A glutamate on a strand of the target, with a valine and a tyrosine nearby, marks this binding site on a DUF4488 domain-containing protein from Bacteroidota. The binder is a nanobody of 114 residues. All structures and binding effects described here are predicted by computation, and none has been measured.

Target sequence: MKQLVLVLMVLAAKVAVAQPGQIPTNIKSAFEGVWQYKDKFQINTVKIQFETEKDYALFTDIGTGVAPSKTFKVQLKDNLLVLPAIRNQNDYLEMEIVDGKLYLCTIPAQWDSNGKLIRADTARQECRIFRHVKK

Starting nanobody: DVQLQESGGGLVQAGGSLRLSCAASGSISSLILVGWWRQAPGKEREFVARILGGVSTRLADSVKGRFTISIDSAENTLALQMNRLKPEDTAVYYCFAYAGKNYWGQGTQVTVSS

Structure prediction before any mutation:
């Protein structure tokens, strides 16, 4: 009786503690929500979402809302959300929260004639500052 | 529209230190991204260190623990403190800023002799 109860408590404790690879709550709180960038001509919108027990975030590029939005899985690396470059699809994307603002940097990928990645061209990166609209 | 000018390069023996400075024509702390890239002979230009949003620093793994990047608000300069220099740190060091466009300085030569 006591040994069976102890085994159940240990299993329950393991389930309650075993969350390696999940995104930390402070990262979720910092990134989650709807974010907007405004320039002279247009407003661009992105959305960042987290699903229970996933080790990635969902990044939705809403843009200006005219074209269909695109959703990507982005990985946490340190304090960044990162989208790796894919030939003929997307460049590198890095996102960081700085003072409650979303800094979204696009980094061009360079490919050889065979489609092999040569480098991420950080020297040509472009960054936009998005402000939080709602979570 | 942002003009960048590096200074502080030179010849130094291995284990030595140098401090690079970069002056900007506008408020450096208000630029979206400022940093240092370097190019060794026969190599591609590579990332060294940067500050994002005036406060968030990142350094390349090859220089962590040896280099420090900072903004001197009083002088309006971006600094790179380089300690425990190695011959493989020999390169032209370029100041970089992003503020709607990419801006580069002319570069400053750092030579580390063995």
């Amino acid at each position: 009786m006591k040994q069976l109860v102890l085994v159940l408590m240990v299993l329950a404790a393991k389930v309650a503690v075993a969350q390696p690879g999940q995104i930390p709550t402070n990262i979720k709180s910092a990134f989650e929500g709807v974010w907007q960038y405004k320039d002279k001509f247009q407003i661009n919108t992105v959305k960042i979402q987290f699903e229970t027990e996933k080790d990635y975030a969902l990044f939705t590029d809403i843009g200006t809302g005219v074209a269909p939005s695109k959703t990507f899985k982005v990985q946490l690396k340190d304090n960044l959300l990162v989208l790796p470059a894919i030939r003929n699809q997307n460049d590198y994307l890095e996102m960081e929260i700085v003072d409650g603002k979303l800094y979204l940097c696009t980094i061009p990928a360079q490919w050889d004639s065979n489609g092999k990645l040569i480098r991420a061209d950080t020297a040509r990166q472009e960054c936009r500052i998005f402000r939080h609209v709602k979570k | 529209d942002v003009q960048l000018q590096e200074s502080g390069g030179g010849l130094v023996q291995a284990g030595g230190s140098l401090r690079l400075s970069c002056a900007a024509s506008g408020s450096i702390s208000s630029l979206i991204l400022v940093g240092w890239w370097r190019q060794a002979p026969g190599k591609e230009r590579e990332f060294v260190a940067r500050i994002l949003g005036g406060v968030s620093t990142r350094l390349a793994d090859s220089v962590k623990g040896r280099f420090t990047i900072s903004i001197d608000s009083a002088e309006n300069t971006l600094a790179l403190q380089m300690n425990r220099l190695k011959p493989e740190d020999t390169a032209v060091y370029y100041c970089f800023a992003y503020a709607g466009k990419n801006y580069w300085g002319q570069g400053t030569q750092v030579t580390v002799s063995s």

Residues are numbered sequentially along each chain, not by an antibody scheme. At the start, the binder's CDR2 gathers around that glutamate, Glu96. CDR1 rests on the target's Tyr103 and Ile129, CDR3 lies along Glu126 and Cys127, and framework residues reach the loop spanning Thr122 and Ala123. Each variant adds one mutation to the incumbent, the best design so far, and is compared with it.

## Variant 1: R58Y

R58Y, in CDR2, is strongly disfavored by the calculation. The binder's Arg58 packs against the target's Leu80 and forms a salt bridge with Glu94. With tyrosine, the complex cannot be modelled reliably, so there are no new contacts to interpret. Tyrosine cannot supply the positive charge, and the starting design may depend on that ion pair.

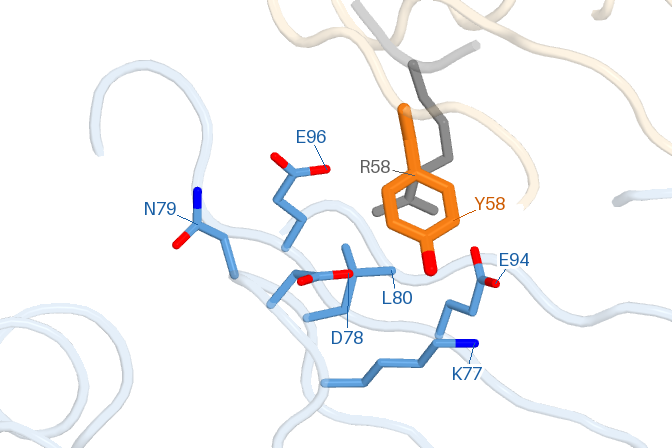
R58Y near the target's Asp78, Leu80 and Glu94, with the old side chain in gray, the new one in orange and target residues in blue. Throughout, dashed lines are the polar contacts of just the one model drawn; the text counts only contacts that most of the models share.

## Variant 2: L52Y

The calculation strongly disfavors L52Y, also in CDR2. The binder's Leu52 nestles against the target's Glu96, Val98 and Tyr103, whereas the tyrosine variant has no dependable placement. A long, rigid ring probably fits poorly in the space that leucine fills.

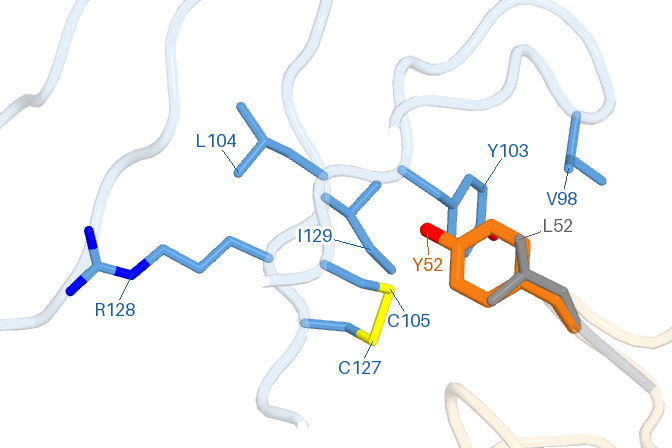
L52Y laid onto the earlier design's pose, beside the target's Val98, Tyr103 and Cys105.

## Variant 3: R58M

R58M is also heavily disfavored, and its binding geometry is uncertain. Methionine is long and flexible enough that it might imitate the packing of the binder's Arg58 on the target's Leu80, but it offers Glu94 no charge. Nonpolar contact alone seems insufficient here in the starting design.

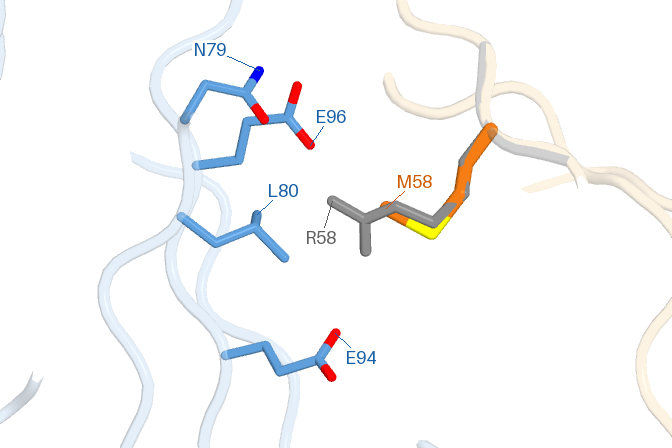
R58M laid onto the earlier design's pose, near the target's Leu80, Glu94 and Glu96.

## Variant 4: R50E

With R50E in CDR2, the calculation turns sharply against the design. The binder's Arg50 forms a salt bridge with the target's Glu96, and the variant yields no trustworthy complex. The likely cause is the charge reversal, which removes an attraction and would set one carboxylate against another.

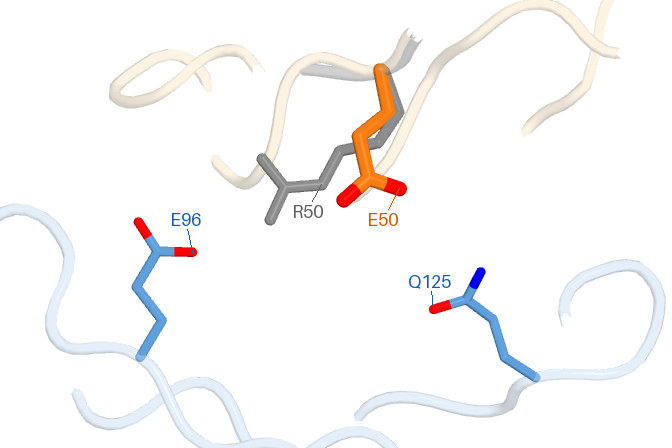
R50E laid onto the earlier design's pose, with the target's Glu96 and Gln125.

## Variant 5: S56Y

S56Y, in CDR2, is disfavored by a wide margin. The binder's Ser56 hydrogen-bonds to the target's Glu96 and sits against Val98. Tyrosine leaves the docking unresolved. It also has a hydroxyl, but holds it much farther from the backbone, probably too far to reproduce serine's bond.

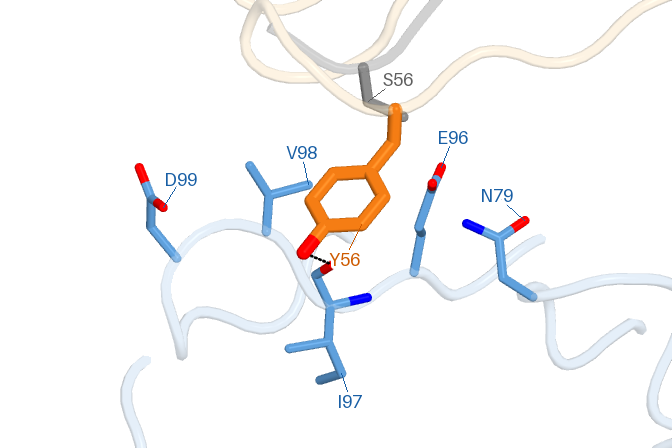
S56Y beside the target's Glu96, Val98 and Asp99.

## Variant 6: S56W

The calculation strongly disfavors S56W as well, and finds no convincing arrangement of the two chains. Tryptophan offers a broad surface that could in principle cover the target's Val98, but it removes the small hydroxyl that bonds to Glu96. Added bulk appears to be a poor exchange for that bond.

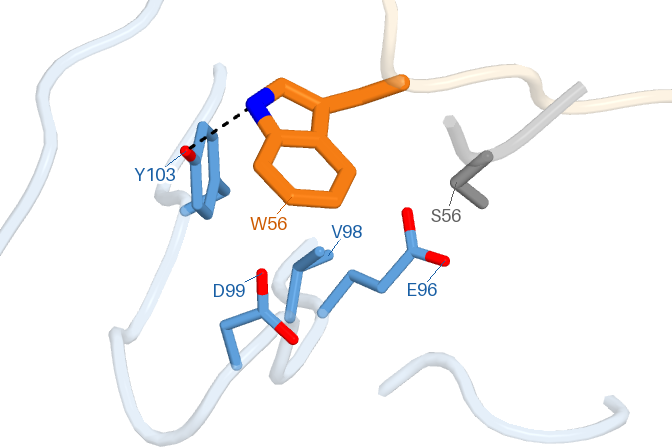
S56W among the target's Glu96, Val98, Asp99 and Tyr103.

## Variant 7: L33F

L33F, in CDR1, is heavily disfavored. The binder's Leu33 only grazes the target's Gln125 and Cys127, so there is little contact to lose, yet phenylalanine leaves the complex poorly defined. The ring may be too wide for the gap, or it may disturb the binder's own loop. The starting design remains the incumbent.

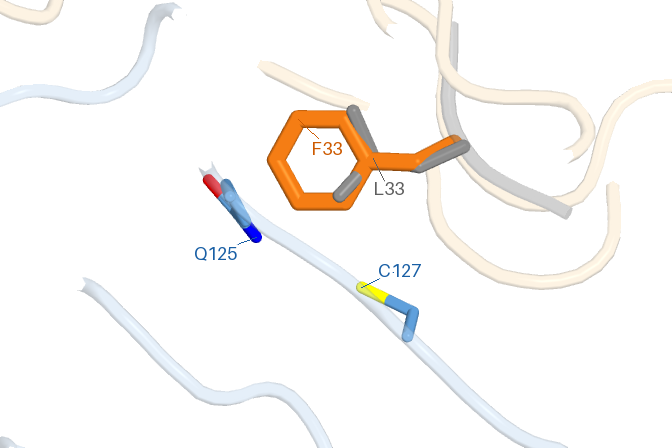
L33F next to the target's Gln125 and Cys127.

## Variant 8: L33K

L33K is favored by the calculation and becomes the incumbent. Where leucine made only a glancing contact, the binder's Lys33 hydrogen-bonds to the target's Gln125. Elsewhere, the binder's Asn102 gains a hydrogen bond to the backbone of Gln125, while its Trp37 loses one to the target's Thr122. A slender, flexible chain with a polar tip seems to suit this spot, since it can reach the glutamine without the width of a ring.

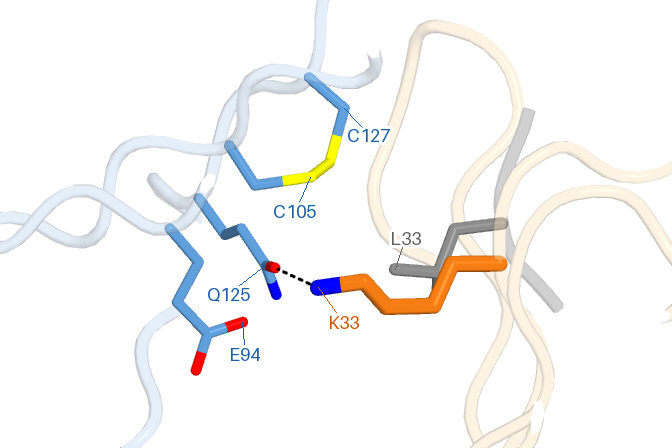
L33K with the target's Glu94, Cys105, Gln125 and Cys127.

## Variant 9: N102W

N102W, in CDR3, is strongly disfavored against the new incumbent. The binder's Asn102 hydrogen-bonds to the target backbone at Ala123 and Gln125 and packs on Ala123. Trp102 keeps these interactions, adds a backbone bond to Thr122, and extends its packing to Thr122 and Gln125. The binder's Arg45 also gains a salt bridge with the target's Asp121, but its Ile32 loses contact with Ile129.

The binder may be tilting toward the target's loop and away from the strands, although the contacts do not explain so large a penalty. A richer set of contacts need not mean better predicted binding.

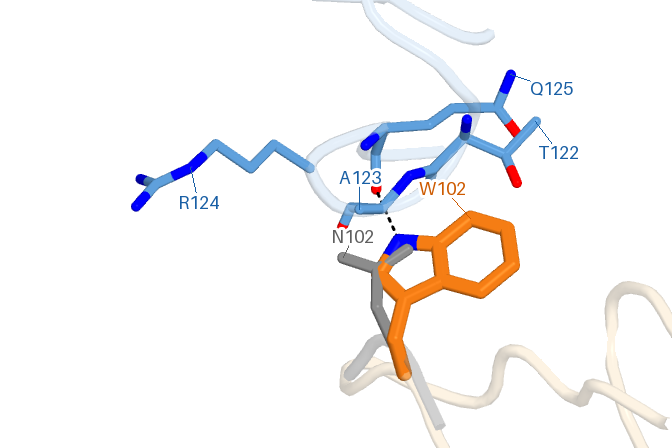
N102W along the target's Thr122, Ala123, Arg124 and Gln125.

## Variant 10: S56V

The calculation comes down heavily against S56V. In the incumbent, the binder's Ser56 still hydrogen-bonds to the target's Glu96, and with valine no reliable complex emerges. Valine is far smaller than the aromatic residues tried here, so ring size cannot be the whole problem. All three replacements lack a hydroxyl close to the backbone, which is probably what this position needs.

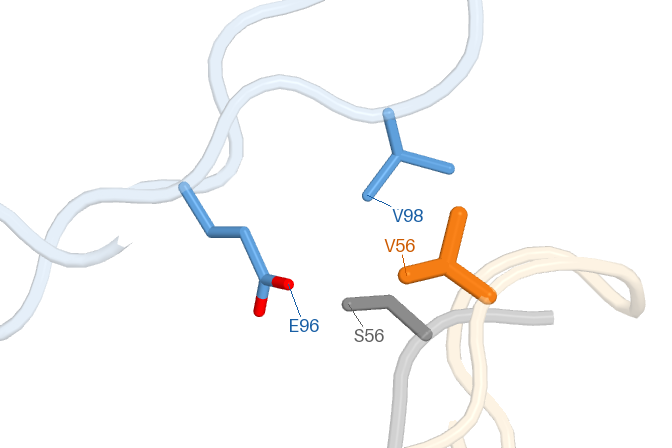
S56V beside the target's Glu96 and Val98.

## Variant 11: L52F

L52F is strongly disfavored. The packing of the binder's Leu52 against the target's Glu96, Val98 and Tyr103 gives way to an uncertain model. Phenylalanine fares poorly just as tyrosine does, which suggests that the ring itself, with or without a hydroxyl, is the wrong shape for this patch.

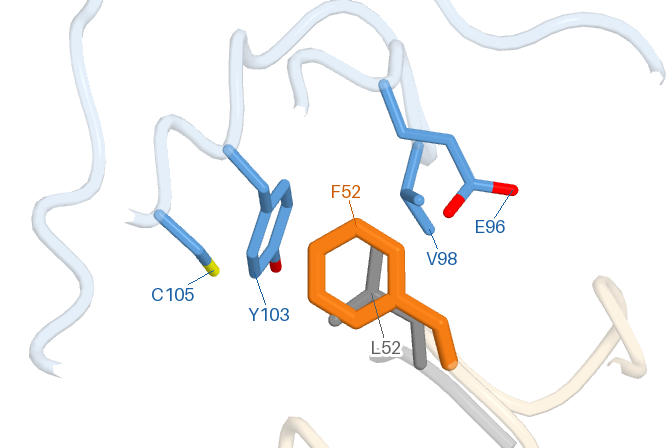
L52F among the target's Glu96, Val98, Tyr103 and Cys105.

## Variant 12: K33Y

K33Y is disfavored by a large margin. It removes the binder's lysine that hydrogen-bonds to the target's Gln125, and the resulting complex is too uncertain to interpret. Together with L33F, this suggests that position 33 accommodates aromatic rings poorly, even one able to donate a hydrogen bond.

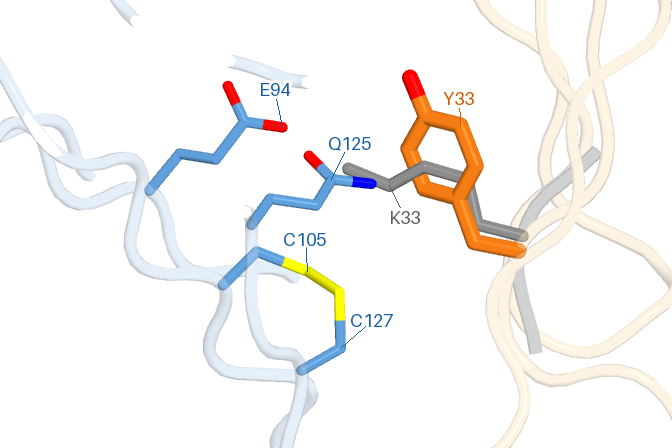
K33Y with the target's Glu94, Cys105, Gln125 and Cys127.

## Variant 13: Y98W

The calculation disfavors Y98W, in CDR3, though less severely. The binder's Tyr98 lies against the target's Glu126 and Cys127 and hydrogen-bonds to the backbone of Cys127. Trp98 preserves the packing, but bonds to the backbone of Gln125 instead. Tyrosine's shape and donor position may match this strand better. The L33K design remains the incumbent.

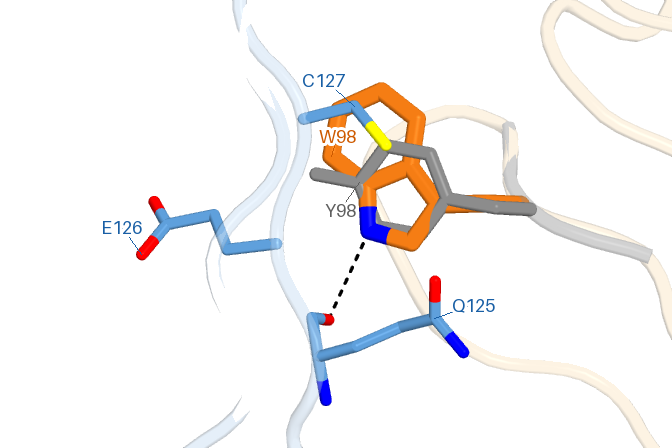
Y98W against the target's Gln125, Glu126 and Cys127.

## Variant 14: R58Y with Lys33 present

R58Y, now made in the L33K design, is favored by the calculation and is carried forward. In this background the binder's Arg58 only packs on the target's Leu80, with no salt bridge to Glu94. Tyr58 keeps the Leu80 contact and both packs against and hydrogen-bonds to Asp78. The binder's Lys33 gains a salt bridge with the target's Glu94, and its Ser56 regains contact with Val98. One possible cost is that the binder's Asp61 comes close to the like-charged Asp78.

The only sequence difference from variant 1 is Lys33. A plausible reading is that lysine supplies positive charge near Glu94, freeing position 58 to engage another part of the target.

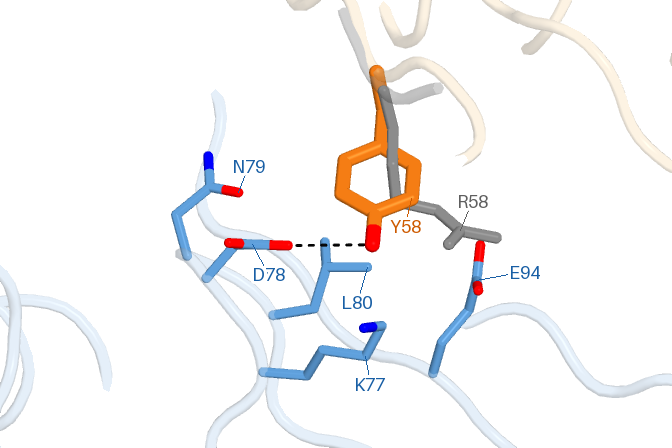
R58Y near the target's Lys77, Asp78, Leu80 and Glu94.

## Variant 15: A99D

A99D, in CDR3, is favored and joins L33K and R58Y in the incumbent. Neither alanine nor aspartate makes a persistent contact with the target, and the salt bridge between the binder's Lys33 and the target's Glu94 disappears. The contacts do not explain the gain, which could reflect an effect on the binder's own loop.

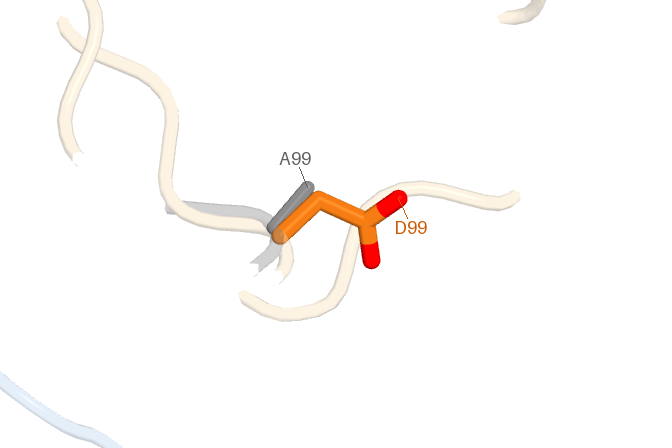
A99D, with no target residue close enough to be drawn.

## The resulting design

The best design overall carries L33K, R58Y and A99D. The calculation strongly favors it over the start and models its interface with confidence.

Final nanobody: DVQLQESGGGLVQAGGSLRLSCAASGSISSLIKVGWWRQAPGKEREFVARILGGVSTYLADSVKGRFTISIDSAENTLALQMNRLKPEDTAVYYCFAYDGKNYWGQGTQVTVSS

In this model, the binder's Arg50 forms salt bridges with both Glu94 and Glu96 of the target, while Lys33 packs on Cys105 and Cys127 and bonds to Gln125. In the binder's framework, Asp61 pairs with the target's Lys77, though it stays near Asp78, and Lys64 pairs with Asp78.

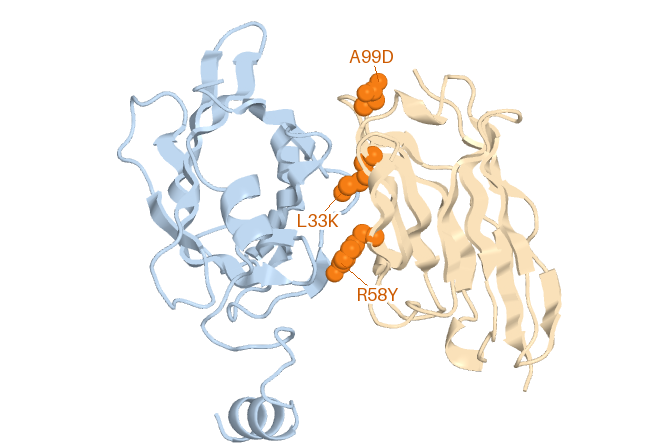
The whole final complex, with the target in pale blue, the binder in pale orange and the side chains that differ from the start as orange spheres.

## What this target wants

The predictions favor a binder that meets the target's Glu94 and Glu96 with positive charge and short hydrogen-bond donors. That means arginine at binder position 50 and serine at 56, with a compact leucine at 52 against Glu96 and Tyr103. Around the target's Gln125 and Cys127, they favor a flexible lysine at binder position 33, tyrosine at 98 and asparagine at 102. The binder's Ile32 covers the target's Tyr103 and Ile129, though no substitution tests it.

Tyrosine at binder position 58 is favored for reaching the target's Asp78 and Leu80, but only once Lys33 is present. Aspartate at binder position 99 is favored without a clear structural reason.

The predictions argue against an acid at binder position 50, aromatic rings at 33, 52 or 56, valine at 56, tryptophan at 98 or 102, and replacing Arg58 while position 33 is still leucine.